# Reading the Interface Between a Minibinder and HPr

The surface this binder covers on the phosphocarrier protein HPr is mostly helical, a patch of nonpolar side chains bordered by polar groups and loops. The binder, 63 residues long, lays two helices across it. None of these designs has been made or tested, and all structures and binding outcomes are computed.

Target sequence: MIKREYTLTNPQGLHARPASLLVQAAGQSRSEVTLIKNNKEYNAKSILGVLSLGAQKGDSLVIKIEGPDEAETDEKLQALFAGNFGE

Starting binder, the initial running best: SARAQRKIILLQAEEAEAFLRKIEAAGADDGSLSPKIRRIKGALKDFLDDNRETIEEFKREEQ

Predicted starting complex, target first:
Amino acid sequence: MIKREYTLTNPQGLHARPASLLVQAAGQSRSEVTLIKNNKEYNAKSILGVLSLGAQKGDSLVIKIEGPDEAETDEKLQALFAGNFGE
Amino acid sequence: SARAQRKIILLQAEEAEAFLRKIEAAGADDGSLSPKIRRIKGALKDFLDDNRETIEEFKREEQ
């Protein structure tokens, strides 16, 4: 199980485009991928879940990954956040 | 892979469309929606627009 904290730097937060990229990366995972913000958990494999998180620029969130490919999934998600989802 | 990404997009499009249909069926306009739900509605429409080509290709292949 891997837990990692991120601070979102996207100017418009996790709007449709970055949310879609996150869901695509999480959806390819064989692991459970959970977004945690303000003690609430959201399914990272659901576009509605990711958008319901409501993360804005400057918000902190935790991603929990648990499963057989958790290491590979963690690397993909780190790359997405580091690159600001291509924004 | 591109095929896996396409399948993920299509599953999420179905979820988005189902949510939007629920809002429409309730007779809600944007003025009656909470700020959070209104933001989610807008973002889901943007998601569907951004992926329109992929969604339309899938529907043609399904017929």

## I8F+A43N

Q: On binder helix 1, I8 rests against target V23, Q24, G27 and Q28. On helix 2, A43 touches target L51. Would I8F+A43N bind less well than the start?

A: No, it is predicted to bind better, and becomes the running best. F8 meets target V23, G27 and K45. N43 keeps target L51, adds H15 and A16, and hydrogen-bonds to the A16 backbone. Binder Q5 also gains a hydrogen bond to target Q24. Either edit, or both, could explain the gain.

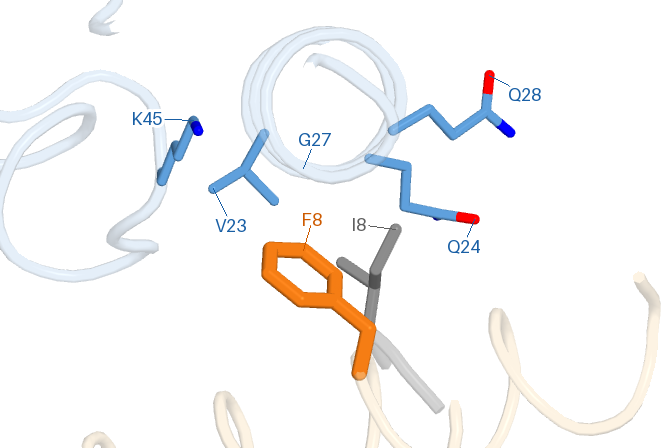
I8F beside target V23, Q24, G27, Q28 and K45, with the old side chain gray, the new one orange and target residues blue. Throughout, dashed lines are the polar contacts of just the one model drawn; the discussion ignores those that don't recur across predictions.

## K7R

Q: Binder K7, on helix 1, has no lasting contact with HPr. Does K7R reduce affinity?

A: No, predicted affinity stays about level. Arginine keeps the charge and likewise finds no steady partner. K7 stays.

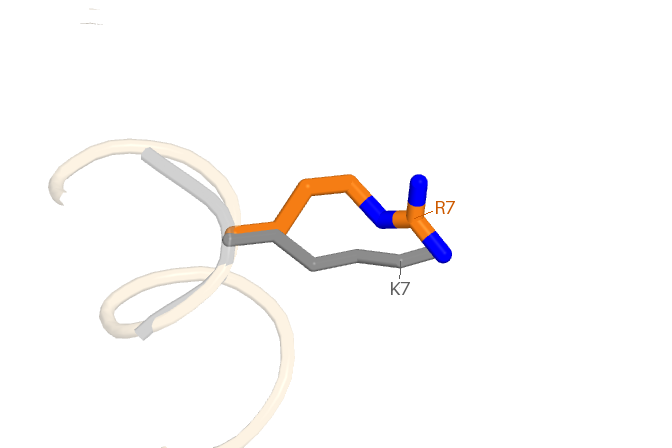
K7R, with no target residue close enough to draw.

## N43I+F47W

Q: On helix 2, binder N43 bonds to the target's A16 backbone, while F47 lies against target S20 and I47. Is N43I+F47W a tighter or a looser binder than the running best?

A: Far looser, by prediction, and it is set aside. W47 touches target A16 and hydrogen-bonds to S20, but I43 loses the backbone bond and the contact with target H15. Binder Q5 also loses its bond. These losses may outweigh what tryptophan adds, though neither edit is isolated.

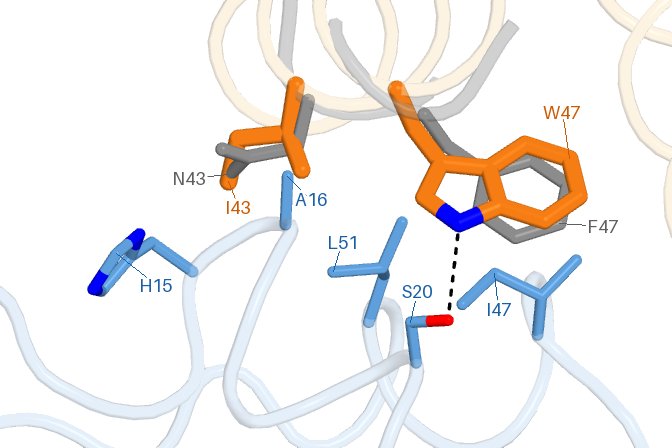
N43I+F47W with target H15, A16, S20, I47 and L51.

## Q5Y+N43I

Q: Binder Q5, on helix 1, hydrogen-bonds to target Q24, and N43 sits among target H15, A16 and L51. Is Q5Y+N43I an upgrade?

A: No, it is a large predicted downgrade and is dropped. The binder cannot be placed reliably, so its new contacts are unknown. Both variants containing N43I fare badly, which casts suspicion on that edit without proving it responsible.

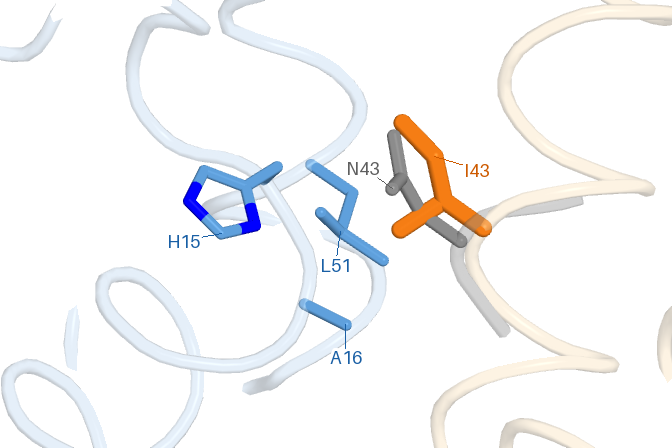
N43I with target H15, A16 and L51.

## F8Q+I40W

Q: Binder F8 touches target V23, G27 and K45, and I40, on helix 2, touches target L51 and S52. Does F8Q+I40W bring about stronger binding?

A: No, modelled binding weakens sharply, and neither edit is kept. No trustworthy arrangement of the complex emerges. Losing the ring at position 8 and crowding position 40 are both possible causes.

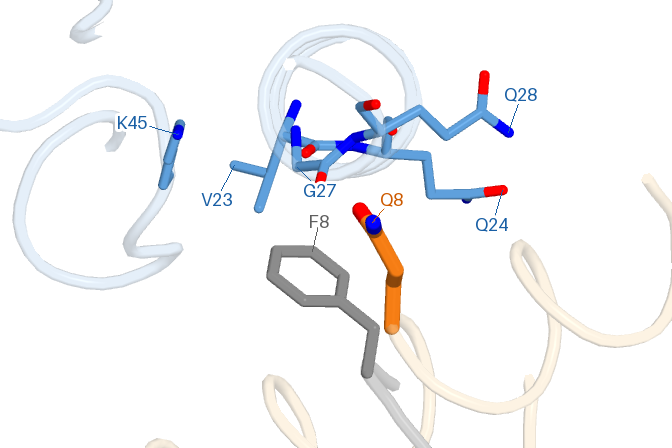
F8Q with target V23, Q24, G27, Q28 and K45.

## R39W+N43F

Q: Binder R39, on helix 2, grazes target Q56, while N43 bonds to the target's A16 backbone. Would R39W+N43F bind less well than the running best?

A: Yes, it is expected to bind far less well and is discarded. W39 reaches target G54 and F43 touches target H15 and L51, but the hydrogen bonds from binder positions 43 and 5 disappear. The result again suggests that nonpolar bulk cannot replace asparagine's amide, although R39W may contribute.

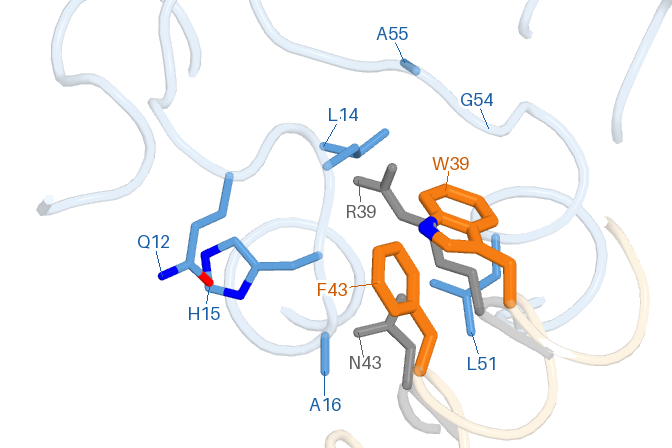
R39W+N43F with target residues including H15, A16, L51 and G54.

## Q5L+D46Y

Q: Binder Q5 bonds to target Q24, and D46, on helix 2, brushes target A16. Does Q5L+D46Y reduce affinity?

A: Yes, computed affinity falls, so the running best stands. L5 leans on target Q24 and Y46 on target A16, while binder I9 loses touch with Q24. Leucine's side chain cannot hydrogen-bond, which may account for part of the decline.

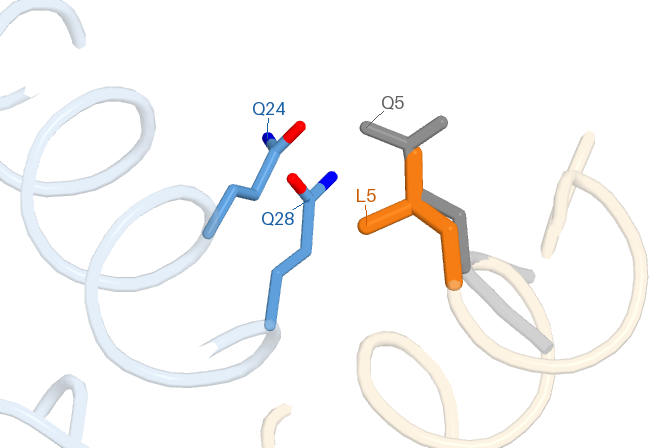
Q5L with target Q24 and Q28.

## Q12V

Q: Binder Q12, on helix 1, hydrogen-bonds to the backbone of target K45 and I47 and nestles against I47. Is the Q12V variant tighter or looser?

A: Much looser in the prediction, so Q12 stays. Valine still touches target I47 but cannot make those bonds. Binder E15 gains contact with target S46 and I47, while binder Q5, I9 and F47 each lose an interaction. Glutamine's long, polar side chain probably anchors the wider interface.

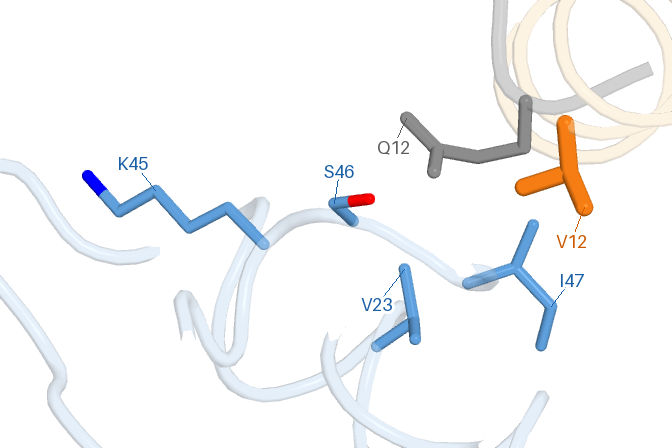
Q12V with target V23, K45, S46 and I47.

## F8H

Q: The binder's F8 ring lies against target V23, G27 and K45. Is F8H an upgrade?

A: No, more of a predicted sidegrade, and F8 remains. Histidine gives up target V23, keeps G27 and K45, and bonds to the K45 backbone. Binder Q12 also picks up target S46. A polar ring apparently serves about as well here.

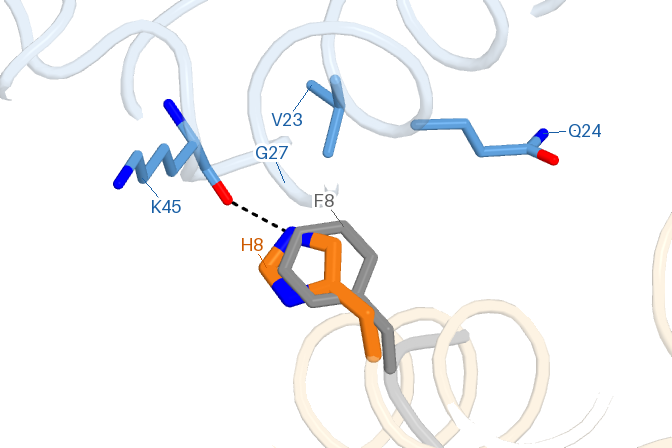
F8H with target V23, Q24, G27 and K45.

## F58A

Q: Binder F58, late in helix 2, makes no steady contact with HPr. Does F58A bring about stronger binding?

A: Yes, stronger binding is predicted, and F58A joins I8F+A43N in the running best. A58 has no steady target partner either, and binder I40 loses contact with target L51. The contacts do not explain the gain.

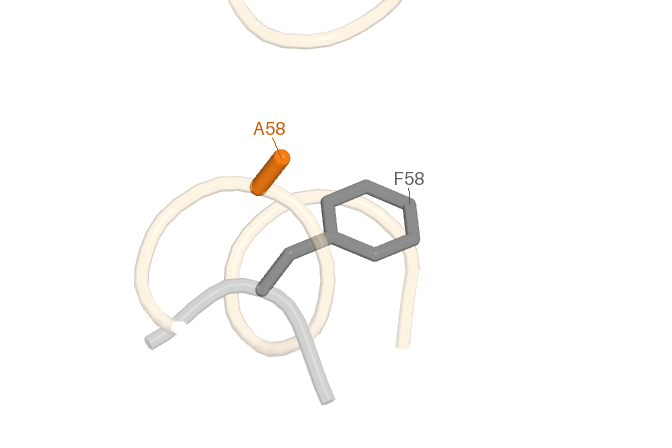
F58A, with no target residue near enough to show.

## D50L

Q: Binder D50, on helix 2, only skims target A16 and R17. Would D50L bind less well than the running best?

A: No, it is expected to bind about as well, and is not adopted. Leucine settles against target R17, and binder N51 gains a hydrogen bond to target S20. Extra contacts need not yield a net benefit.

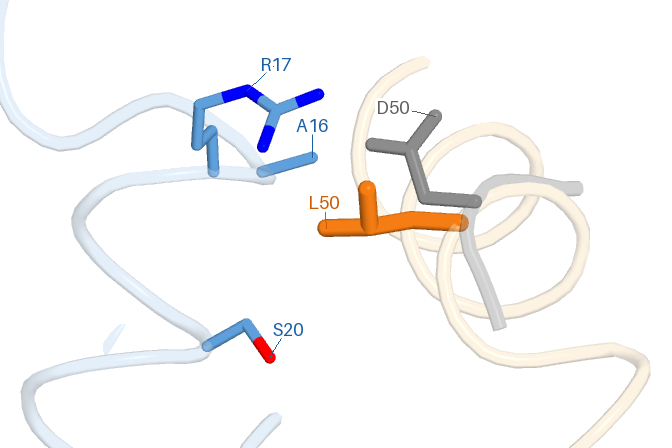
D50L with target A16, R17 and S20.

## E15S

Q: Binder E15, on helix 1, hydrogen-bonds to target S46 and the L48 backbone, and rests against L48. Does E15S reduce affinity?

A: No, computed affinity is about unchanged, although serine holds no steady target contact. Perhaps glutamate's bonds only repay the cost of shedding water from its charge. E15 stays.

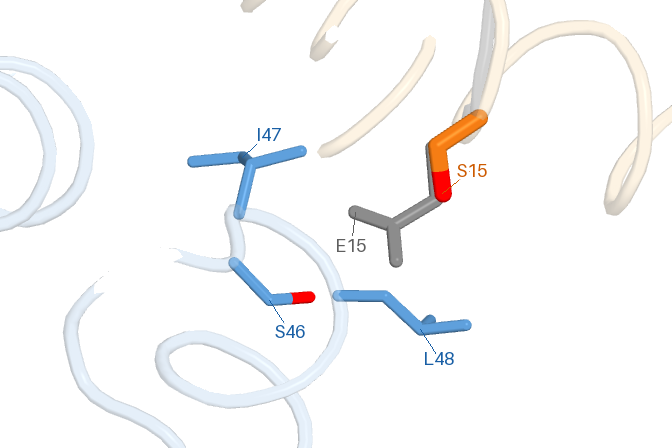
E15S with target S46, I47 and L48.

## E15L

Q: E15L puts a nonpolar side chain where that glutamate meets target S46 and L48. Is this variant tighter or looser?

A: Neither, as predicted affinity roughly matches the running best, which stands. Leucine only brushes those two residues. Together with E15S, this suggests that the hydrogen bonds here are dispensable.

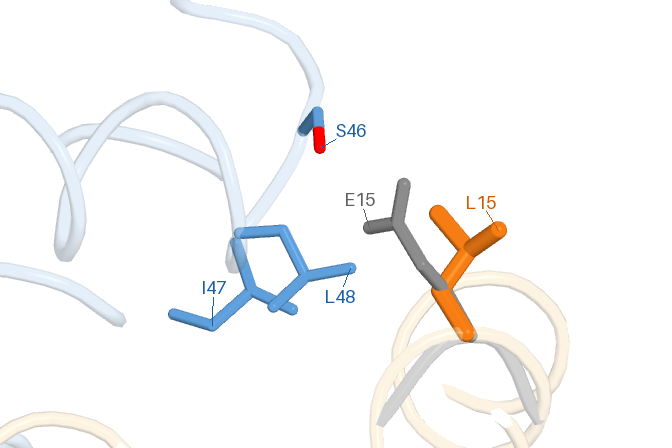
E15L with target S46, I47 and L48.

## K36E

Q: Binder K36, on helix 2, touches target S52 and bonds to its backbone. Is the charge reversal K36E an upgrade?

A: No, it is modelled as a sidegrade and is not kept. Glutamate loses the bond and scarcely reaches target S52, so that interaction probably contributes little.

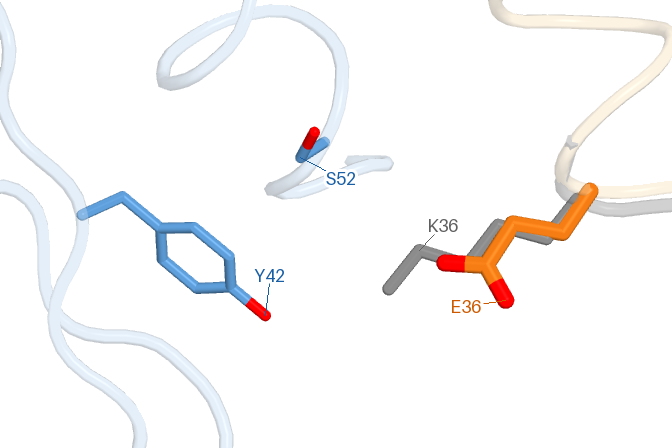
K36E with target Y42 and S52.

## F8Q

Q: In the running best, binder F8 covers target V23 and G27. Does F8Q alone strengthen binding?

A: No, predicted binding weakens, so F8 stays. Glutamine bonds to the target's V23 backbone and touches Q24 and G27, while binder Q12 gains target V23 and binder I40 regains target L51. Since histidine is tolerated, a flat ring may fit best over G27, which has no side chain. The steeper fall with F8Q+I40W hints that I40W carries its own cost.

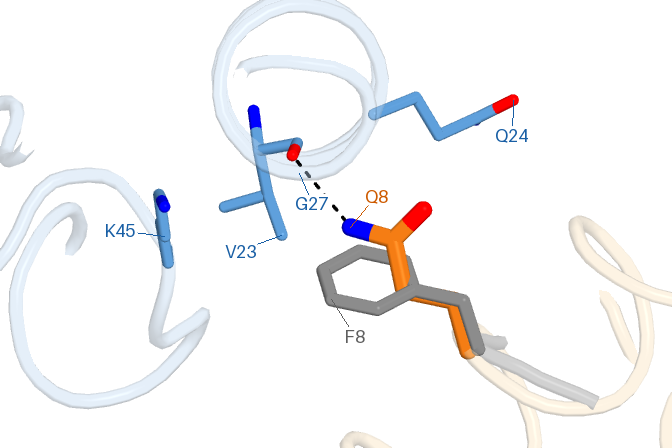
F8Q with target V23, Q24, G27 and K45.

## R39F

Q: Binder R39 makes only glancing contact with target Q56. Would R39F bind less well?

A: No, about as well by prediction, and R39 stays. The ring grazes target L14, H15, L51 and Q56, and binder I40 regains target L51. This tolerance for an aromatic residue makes N43F the likelier problem in R39W+N43F, though tryptophan is larger.

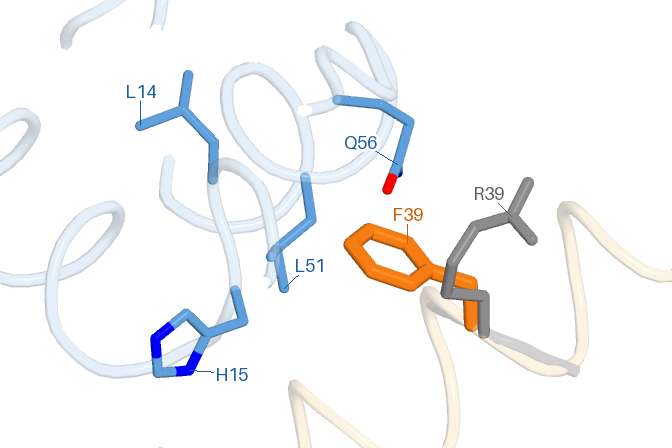
R39F with target L14, H15, L51 and Q56.

## R39H

Q: R39H puts a smaller, mostly neutral ring where the binder's arginine skims target Q56. Does it reduce affinity?

A: No, modelled affinity stays about the same, and the edit is not carried forward. Histidine also just reaches target Q56, consistent with a peripheral position.

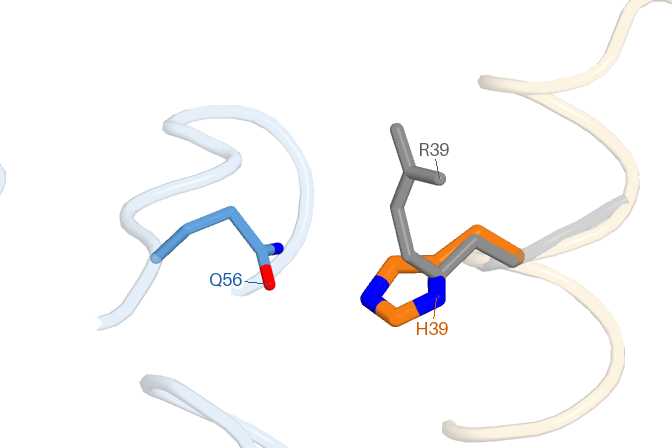
R39H with target Q56.

## What HPr wants from a binder

The best design overall is I8F+A43N+F58A. It is predicted to bind far better than the start, with a confidently modelled interface.

Final sequence: SARAQRKFILLQAEEAEAFLRKIEAAGADDGSLSPKIRRIKGNLKDFLDDNRETIEEAKREEQ

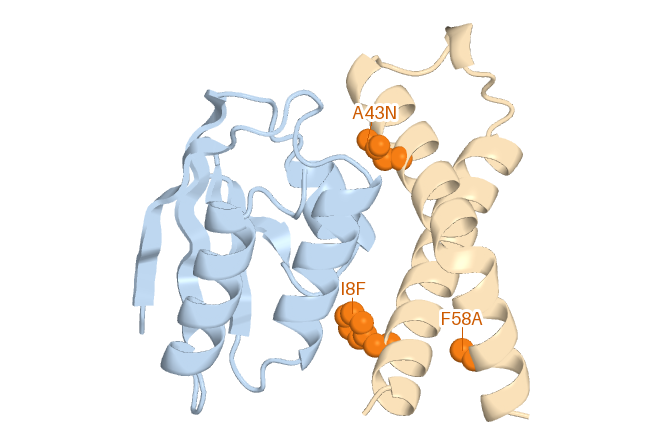
The final complex, with the target pale blue, the binder pale orange and side chains that differ from the start as orange spheres.

The predictions favor amide side chains that reach the target's backbone: binder Q12 for target K45 and I47, and binder N43 for target A16. The evidence for Q12 is direct, whereas N43 changes only in paired edits. They also favor a ring, phenylalanine or histidine, at binder position 8 over target G27, and alanine over phenylalanine at position 58, for unexplained reasons.

Binder F19, L44 and F47 cover the target's nonpolar I47, L48 and L51, and binder Q5 and I9 meet target Q24, though none is varied alone. Binder positions 7, 15, 36, 39 and 50 accept the single edits tried with little predicted effect.

The predictions argue against valine at position 12 and glutamine at position 8 and, less certainly, against bulky nonpolar residues at 43, tryptophan at 40 and giving up the hydrogen bond at 5.